# Designing a minibinder against Limosilactobacillus matrixin

The target is matrixin from Limosilactobacillus: MWFYQTNPLVEQYTNVMIHEAQIRTQLLVDRISGRPTKKANLRADSSTNVKSAKKSEGRWTNKSASIYLDLSNPVLKNATNTAIQQWNQTGVFTFKITTNRDKADIIVKAISENNDGAAGLTQMEVNTLTGYFEHATVELNANYLLNPAYGYSQQRIVNTAEHELGHAIGLQHNNGQSVMQPAGSFYSIQPVDVQNVRTIYQHAPTSQISSQSNSQE

The starting minibinder is: PPPPPSGRDLLKVQVSRTMPRKLTPEEEALLAEAQQAARNGGPLPPPRLPPLEALLEKLEEEIKENKEDWEEQERRFQRRVLERLRREREAA

This is the structural model for those sequences.
Amino acid sequence: MWFYQTNPLVEQYTNVMIHEAQIRTQLLVDRISGRPTKKANLRADSSTNVKSAKKSEGRWTNKSASIYLDLSNPVLKNATNTAIQQWNQTGVFTFKITTNRDKADIIVKAISENNDGAAGLTQMEVNTLTGYFEHATVELNANYLLNPAYGYSQQRIVNTAEHELGHAIGLQHNNGQSVMQPAGSFYSIQPVDVQNVRTIYQHAPTSQISSQSNSQE
Amino acid sequence: PPPPPSGRDLLKVQVSRTMPRKLTPEEEALLAEAQQAARNGGPLPPPRLPPLEALLEKLEEEIKENKEDWEEQERRFQRRVLERLRREREAA
Repeated sequence: MWFYQTNPLVEQYTNVMIHEAQIRTQLLVDRISGRPTKKANLRADSSTNVKSAKKSEGRWTNKSASIYLDLSNPVLKNATNTAIQQWNQTGVFTFKITTNRDKADIIVKAISENNDGAAGLTQMEVNTLTGYFEHATVELNANYLLNPAYGYSQQRIVNTAEHELGHAIGLQHNNGQSVMQPAGSFYSIQPVDVQNVRTIYQHAPTSQISSQSNSQE
Repeated sequence: PPPPPSGRDLLKVQVSRTMPRKLTPEEEALLAEAQQAARNGGPLPPPRLPPLEALLEKLEEEIKENKEDWEEQERRFQRRVLERLRREREAA
């Protein structure tokens, strides 16, 4: 409904709801990470209280990668196209859509898995000697993203695709105000996410042979 | 000396996820009220948010009581996904 997109009162109400969901998601994320819950700053502006992100465990050789969309569902396809556009507009990384699946660096596809615990999932193949990515698969789970019981708006589906593409760029989870929060998909790309990508791509990656495995958060 | 590792032996598979979050009944009710008011052209109701301190205290209690369960759930998730991906690779 276009009325909902342009009505300032609906926008204000949605912002309050998003703020509440972000607080509750932050608390859930802290529980999942196993860290003790810290007292929240009640005056915190989401733009000023950025939590530290984990370091990347790899990157592409260039600030770009080719991406093939193996998506037939129009909601998921539109959300993924929007997410690609939003990342490309940051200027720190470029996804290049291709029709050649066999040569694509990244494949995005839909799945329908029950009880998988993943609304989106990214599988990265990383060369441990060099730290460079060689291939990625992003899965968008229709069983959550298109399920009315989970209340995904179009924007939250876009946020989910942005999050998985963030993993495909090299970003790790970020428990603060970030598109890379591990749960809920209530944030779009944030300034910290852009800065983290810029930092990753300033230098060649580190060999992973001597590093300990980083657990998923 | 053993043979050098192949190129495939140097590849690591990383699996990362976004967990789904179901709306709470309070969030569902608030969204439904806003959608109803927008459809009818009326004023949106003021937000009714619980006190943040009480929410944090309740959640801290829940975390203390359930920490092992969350860690085990993550381990089970990783195991299930990696096994699925292994089966898909072998079937290809």

Each replacement is judged by how a structure prediction model rates the interface, so structures and outcomes are computed, not measured.

## The binder's central loop and helices

What happens when the binder takes M19K in its central loop and A34I in its first helix? The pair is predicted to be deleterious. In the parent sequence, M19 forms backbone hydrogen bonds with target P182 and G184 and rests on target I32 and A183, while A34 touches target Y13. The new design cannot be placed reliably, so neither replacement can be singled out.

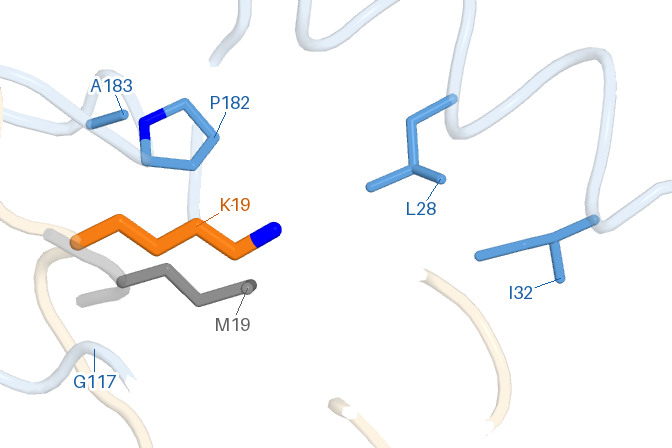
Binder M19K near target I32, P182 and A183, with the old side chain gray, the new one orange and target residues blue. The close-ups each come from a single predicted structure, whose polar contacts are dashed; the text counts only contacts that most of the models share.

How does the binder respond to R84Q and E88N in its second helix? It is predicted to bind worse. Binder R84 forms salt bridges with target D116 and E139, whereas binder E88 sits near the like charge of E139. Losing the bridges may cost more than easing the repulsion gains, though there is no dependable structure to check.

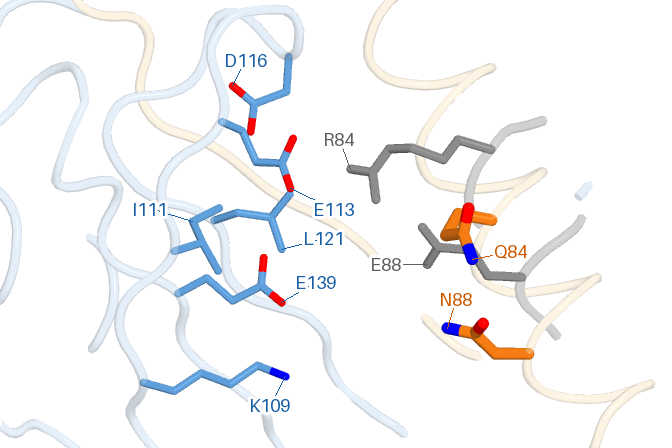
Binder R84Q and E88N beside target D116, L121 and E139.

What about L23K in the central loop with L52W in the second helix? These replacements are predicted to be deleterious. Binder L23 only grazes target F186, and L52 lies against target I23. A new charge or a bulky ring could disturb these nonpolar contacts, but the design's position on the target is too uncertain to tell.

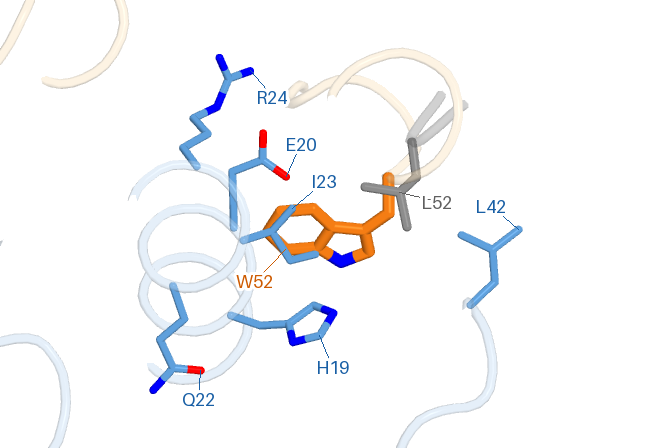
Binder L52W, overlaid on the parent's pose, near target E20, I23 and R24.

## The binder's loops and their helical neighbours

Suppose two binder loops change at once, through L10D and L44M: what follows? The design is predicted to bind better and becomes the parent sequence. D10 retains leucine's backbone hydrogen bonds to target T128 and its contact with L129. Binder residue 44 leaves target L9, V10 and Y13 for R24 and L27 as the binder shifts. Binder R8 also gains a salt bridge to target E134, and the backbone of binder R21 bonds to target Y152. The benefit may come from this wider rearrangement.

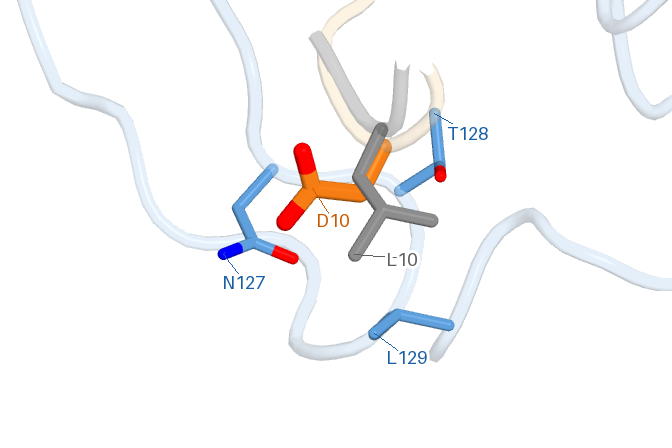
Binder L10D alongside target N127, T128 and L129.

Where does D10G lead when paired with W70F in the second helix? The combination is predicted to be deleterious. Glycine keeps the backbone bonds to target T128 but loses the contact with L129, which both leucine and aspartate make. Binder W70 touches target N7 and L9, while F70 finds no lasting partner. Lost packing at either site, or glycine's flexibility, could be responsible.

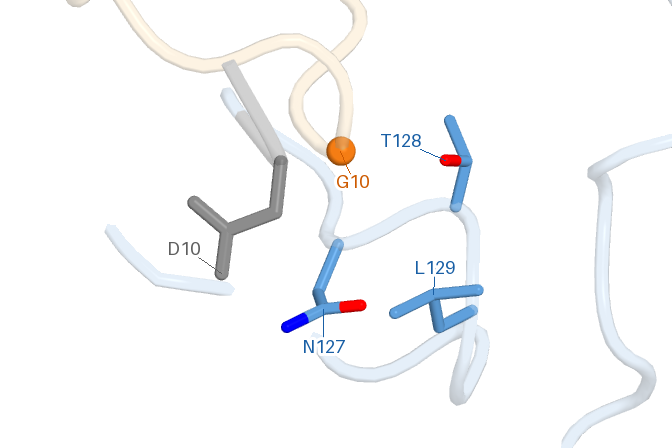
Binder D10G with target N127, T128 and L129.

How do M19F and W70Q fare together? Binding is predicted to be worse, and no reliable arrangement emerges. Binder M19 lies against target P182 and A183, where a rigid ring may fit less easily than a flexible chain. Glutamine also offers less surface than tryptophan to target N7 and L9, so the cause stays open.

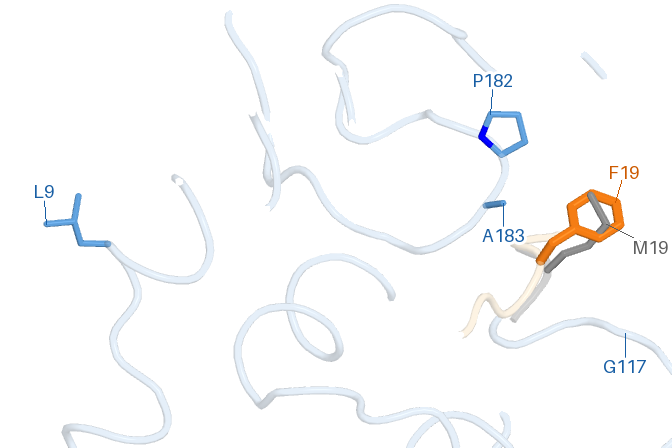
Binder M19F among target L9, G117, P182 and A183.

What comes of P1G at the binder's tip and R21A in its central loop? This design is predicted to bind far worse, with no trustworthy placement. P1 has no consistent target partner, but R21 lies against target Y13, A183, G184 and F186 and bonds through its backbone to Y152 and R156. Alanine cannot span that surface, making R21A the likelier cause.

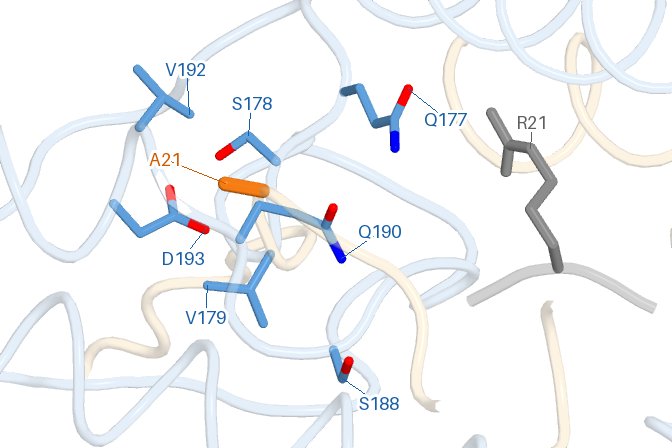
Binder R21A, overlaid on the parent's pose, with target S188, Q190 and D193 among the residues drawn.

What do aromatic rings do in the binder's loops, as R8Y and L23F? Together they are predicted to be deleterious. Tyrosine cannot reproduce the salt bridge from R8 to target E134 and makes no stable contact instead. F23 still touches target F186, but lacks leucine's contact with R156 and its backbone bond to Y150. Both sites give up a polar link, which plausibly explains the result.

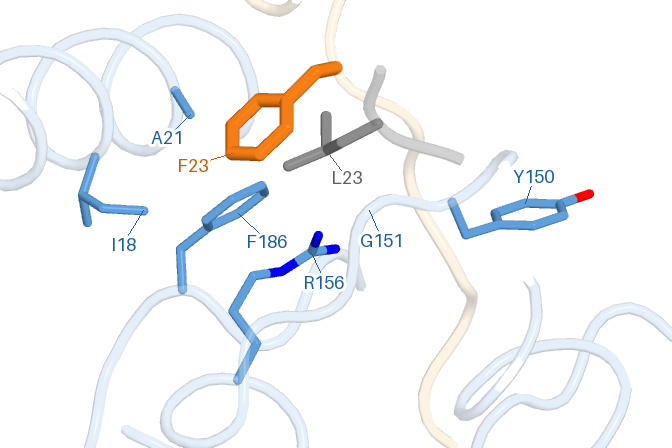
Binder L23F near target Y150, R156 and F186.

## The helical faces and the extended segment

How does the start of the binder's second helix take P47I and L49F? The design is predicted to bind worse. In the parent sequence, P47 touches target R24 and L49 brushes T25. Afterwards, I47 meets target Y13 and V16, and F49 meets M17 and E20. However, the binder shifts, and its R21 loses target Y152 and G184. The new packing may come at the central loop's expense.

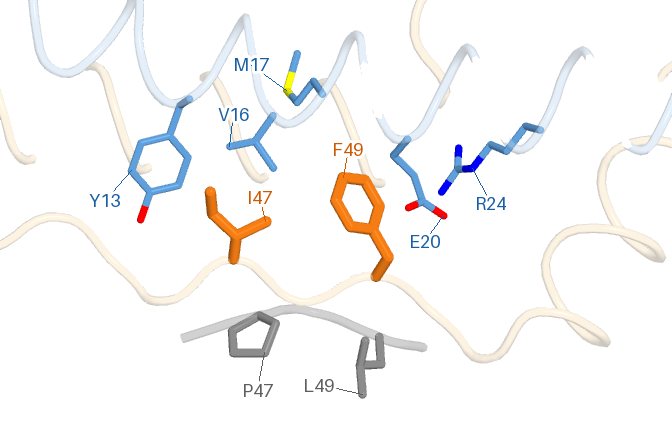
Binder P47I and L49F near target Y13, V16, M17 and E20, with the parent overlaid on the new pose.

What if two binder rings give way to smaller side chains, through P20A and F77V? The replacements are predicted to be deleterious. P20 nestles among target G117, A118, Y144 and Y150, and F77, on the second helix, covers target D116, A118 and L121. Alanine may loosen the loop and valine may cover less surface, but the resulting complex is too uncertain to show either.

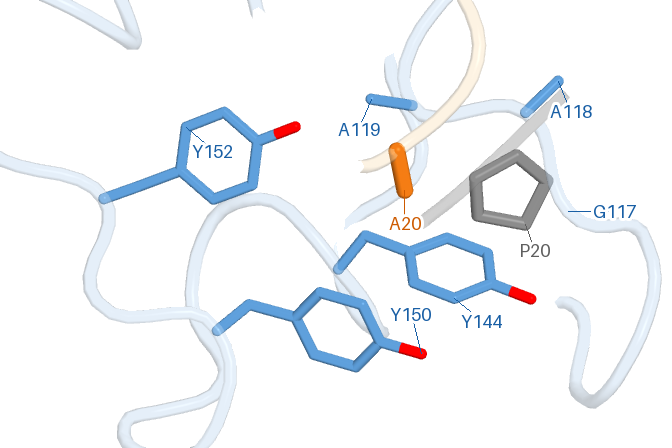
Binder P20A among target G117, A118, Y144 and Y150.

What is the effect of one replacement in each helix, Q35H and E53R? The pair is predicted to be beneficial and is carried forward. Binder Q35 hardly reaches target F186, whereas H35 hydrogen-bonds to that residue's backbone and to N159, and rests on Q155. Binder E53 has no regular partner, but reversing its charge yields a salt bridge with target E20. The binder also moves, bringing its I63 onto target Q181 and P182. Either replacement could contribute.

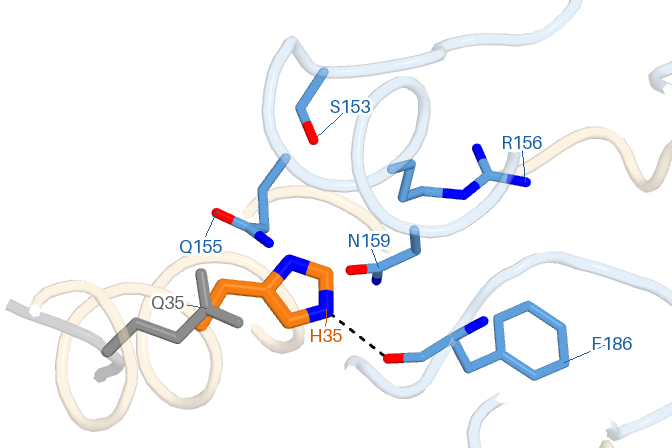
Binder Q35H near target Q155, N159 and F186, with the parent overlaid on the new pose.

What do L11Q and S16A do to the binder's strand? They are predicted to be strongly deleterious, leaving no well-defined complex. L11 lies against target N127 and E134, while S16 pairs with the backbone of target T122 and touches H167. Alanine could in principle keep that backbone pairing, which suggests that the leucine's nonpolar bulk, the serine's hydroxyl or both matter.

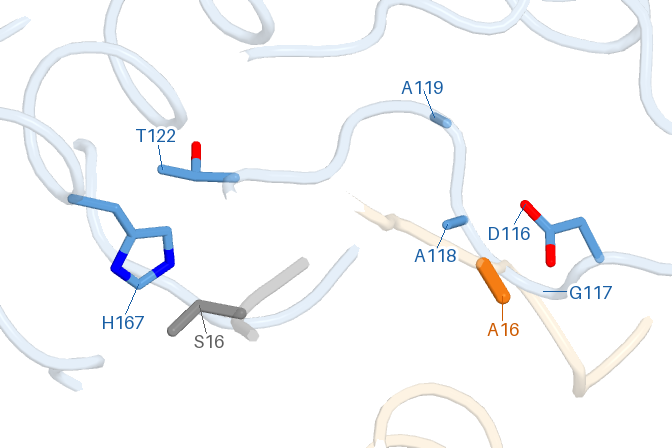
Binder S16A, overlaid on the parent's pose, near target A118, T122 and H167.

## Around the central loop and second helix

What does M19R do on its own? The design is predicted to bind far better and becomes the parent sequence. Like methionine, R19 makes backbone bonds to target P182 and G184 and touches A183, so its own contacts do not explain the gain. The effect may be indirect, as binder L55 and L56 now reach target F186 and binder L59 reaches target A183. Positive charge is not an established explanation, since M19K fares worse alongside A34I in an earlier parent.

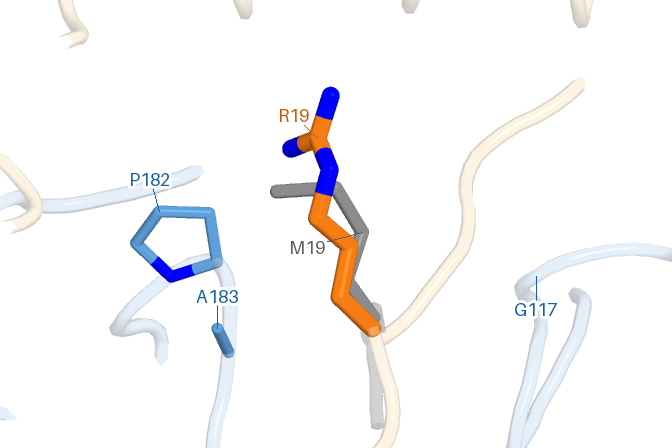
Binder M19R beside target G117, P182 and A183.

How does the second helix handle the polar replacements L52T and I63N? They are predicted to be highly deleterious. Binder position 52 has no persistent target contact with either side chain. I63, however, sits against target N175, Q181 and P182, and asparagine keeps none of these. The binder shifts, and its central loop loses bonds to target Y150 and Y152. This points to I63N, although L52T could also unsettle the helix.

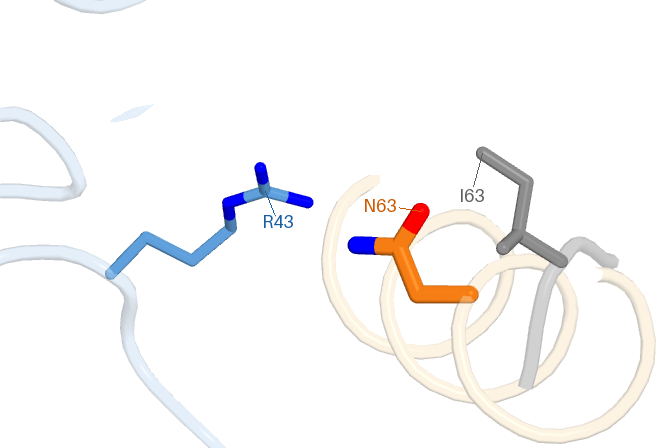
Binder I63N with target R43, the parent overlaid on the new pose.

What results from K22R in the central loop and L56Y in the second helix? Binding is predicted to be much worse. R22 keeps lysine's contact with target Y150 and adds a hydrogen bond to the backbone of A149. L56 packs against target F186 and Y187, but tyrosine only skims Y187, and the displaced binder loses the bond from its R39 to target Q155. These losses appear to outweigh the added bond.

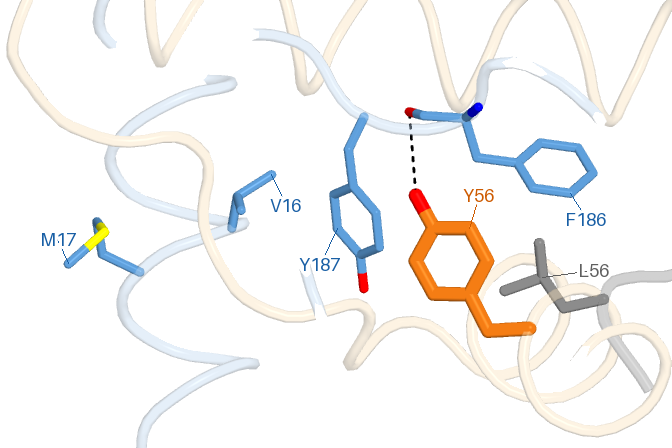
Binder L56Y near target F186 and Y187.

## What this target wants from a binder

The best design carries L10D, M19R, Q35H, L44M and E53R, and is predicted to bind far better than the start: PPPPPSGRDDLKVQVSRTRPRKLTPEEEALLAEAHQAARNGGPMPPPRLPPLRALLEKLEEEIKENKEDWEEQERRFQRRVLERLRREREAA

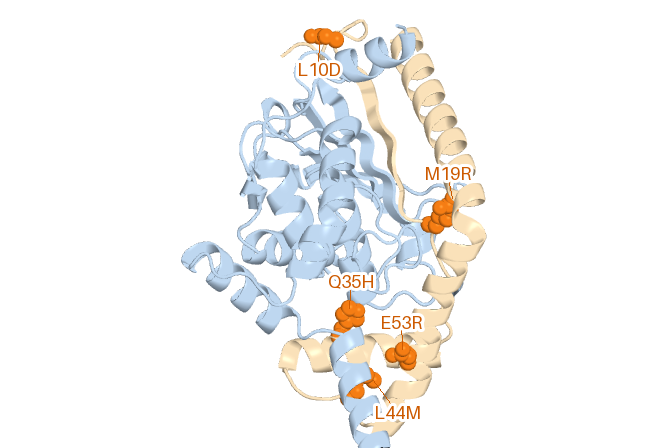
The final complex, with the target pale blue, the binder pale orange and side chains that differ from the start as orange spheres.

The predictions favor an extended binder segment whose backbone, at positions 10, 12, 14, 16 and 18, pairs with the target from T128 to A119. Along it, they favor keeping R8 for target E134, leucine at 11 and serine at 16. Binder T18 also bonds to target H163 and E164, though no design tests it. In the central loop, arginine at 19 has the only individually demonstrated benefit in the model. Paired replacements suggest keeping rigid P20, long R21 and aliphatic L23.

On the binder's helices, the predictions favor a hydrogen-bonding histidine at 35 and aliphatic side chains at 55, 56, 59 and 63 against the target loop from Q181 to Y187. They also favor retaining aromatic W70 and F77, and positive R84 opposite target E139. Binder M44 and R53 arrive in beneficial pairs but show no steady target contact in the final complex, so their roles are less clear.

The predictions disfavor designs that trim well-packed side chains, remove the salt bridges at binder positions 8 and 84, make position 63 polar, or put aromatic rings at 19, 23, 49 or 56. Each of these warnings rests on paired replacements, so the partner may share the blame.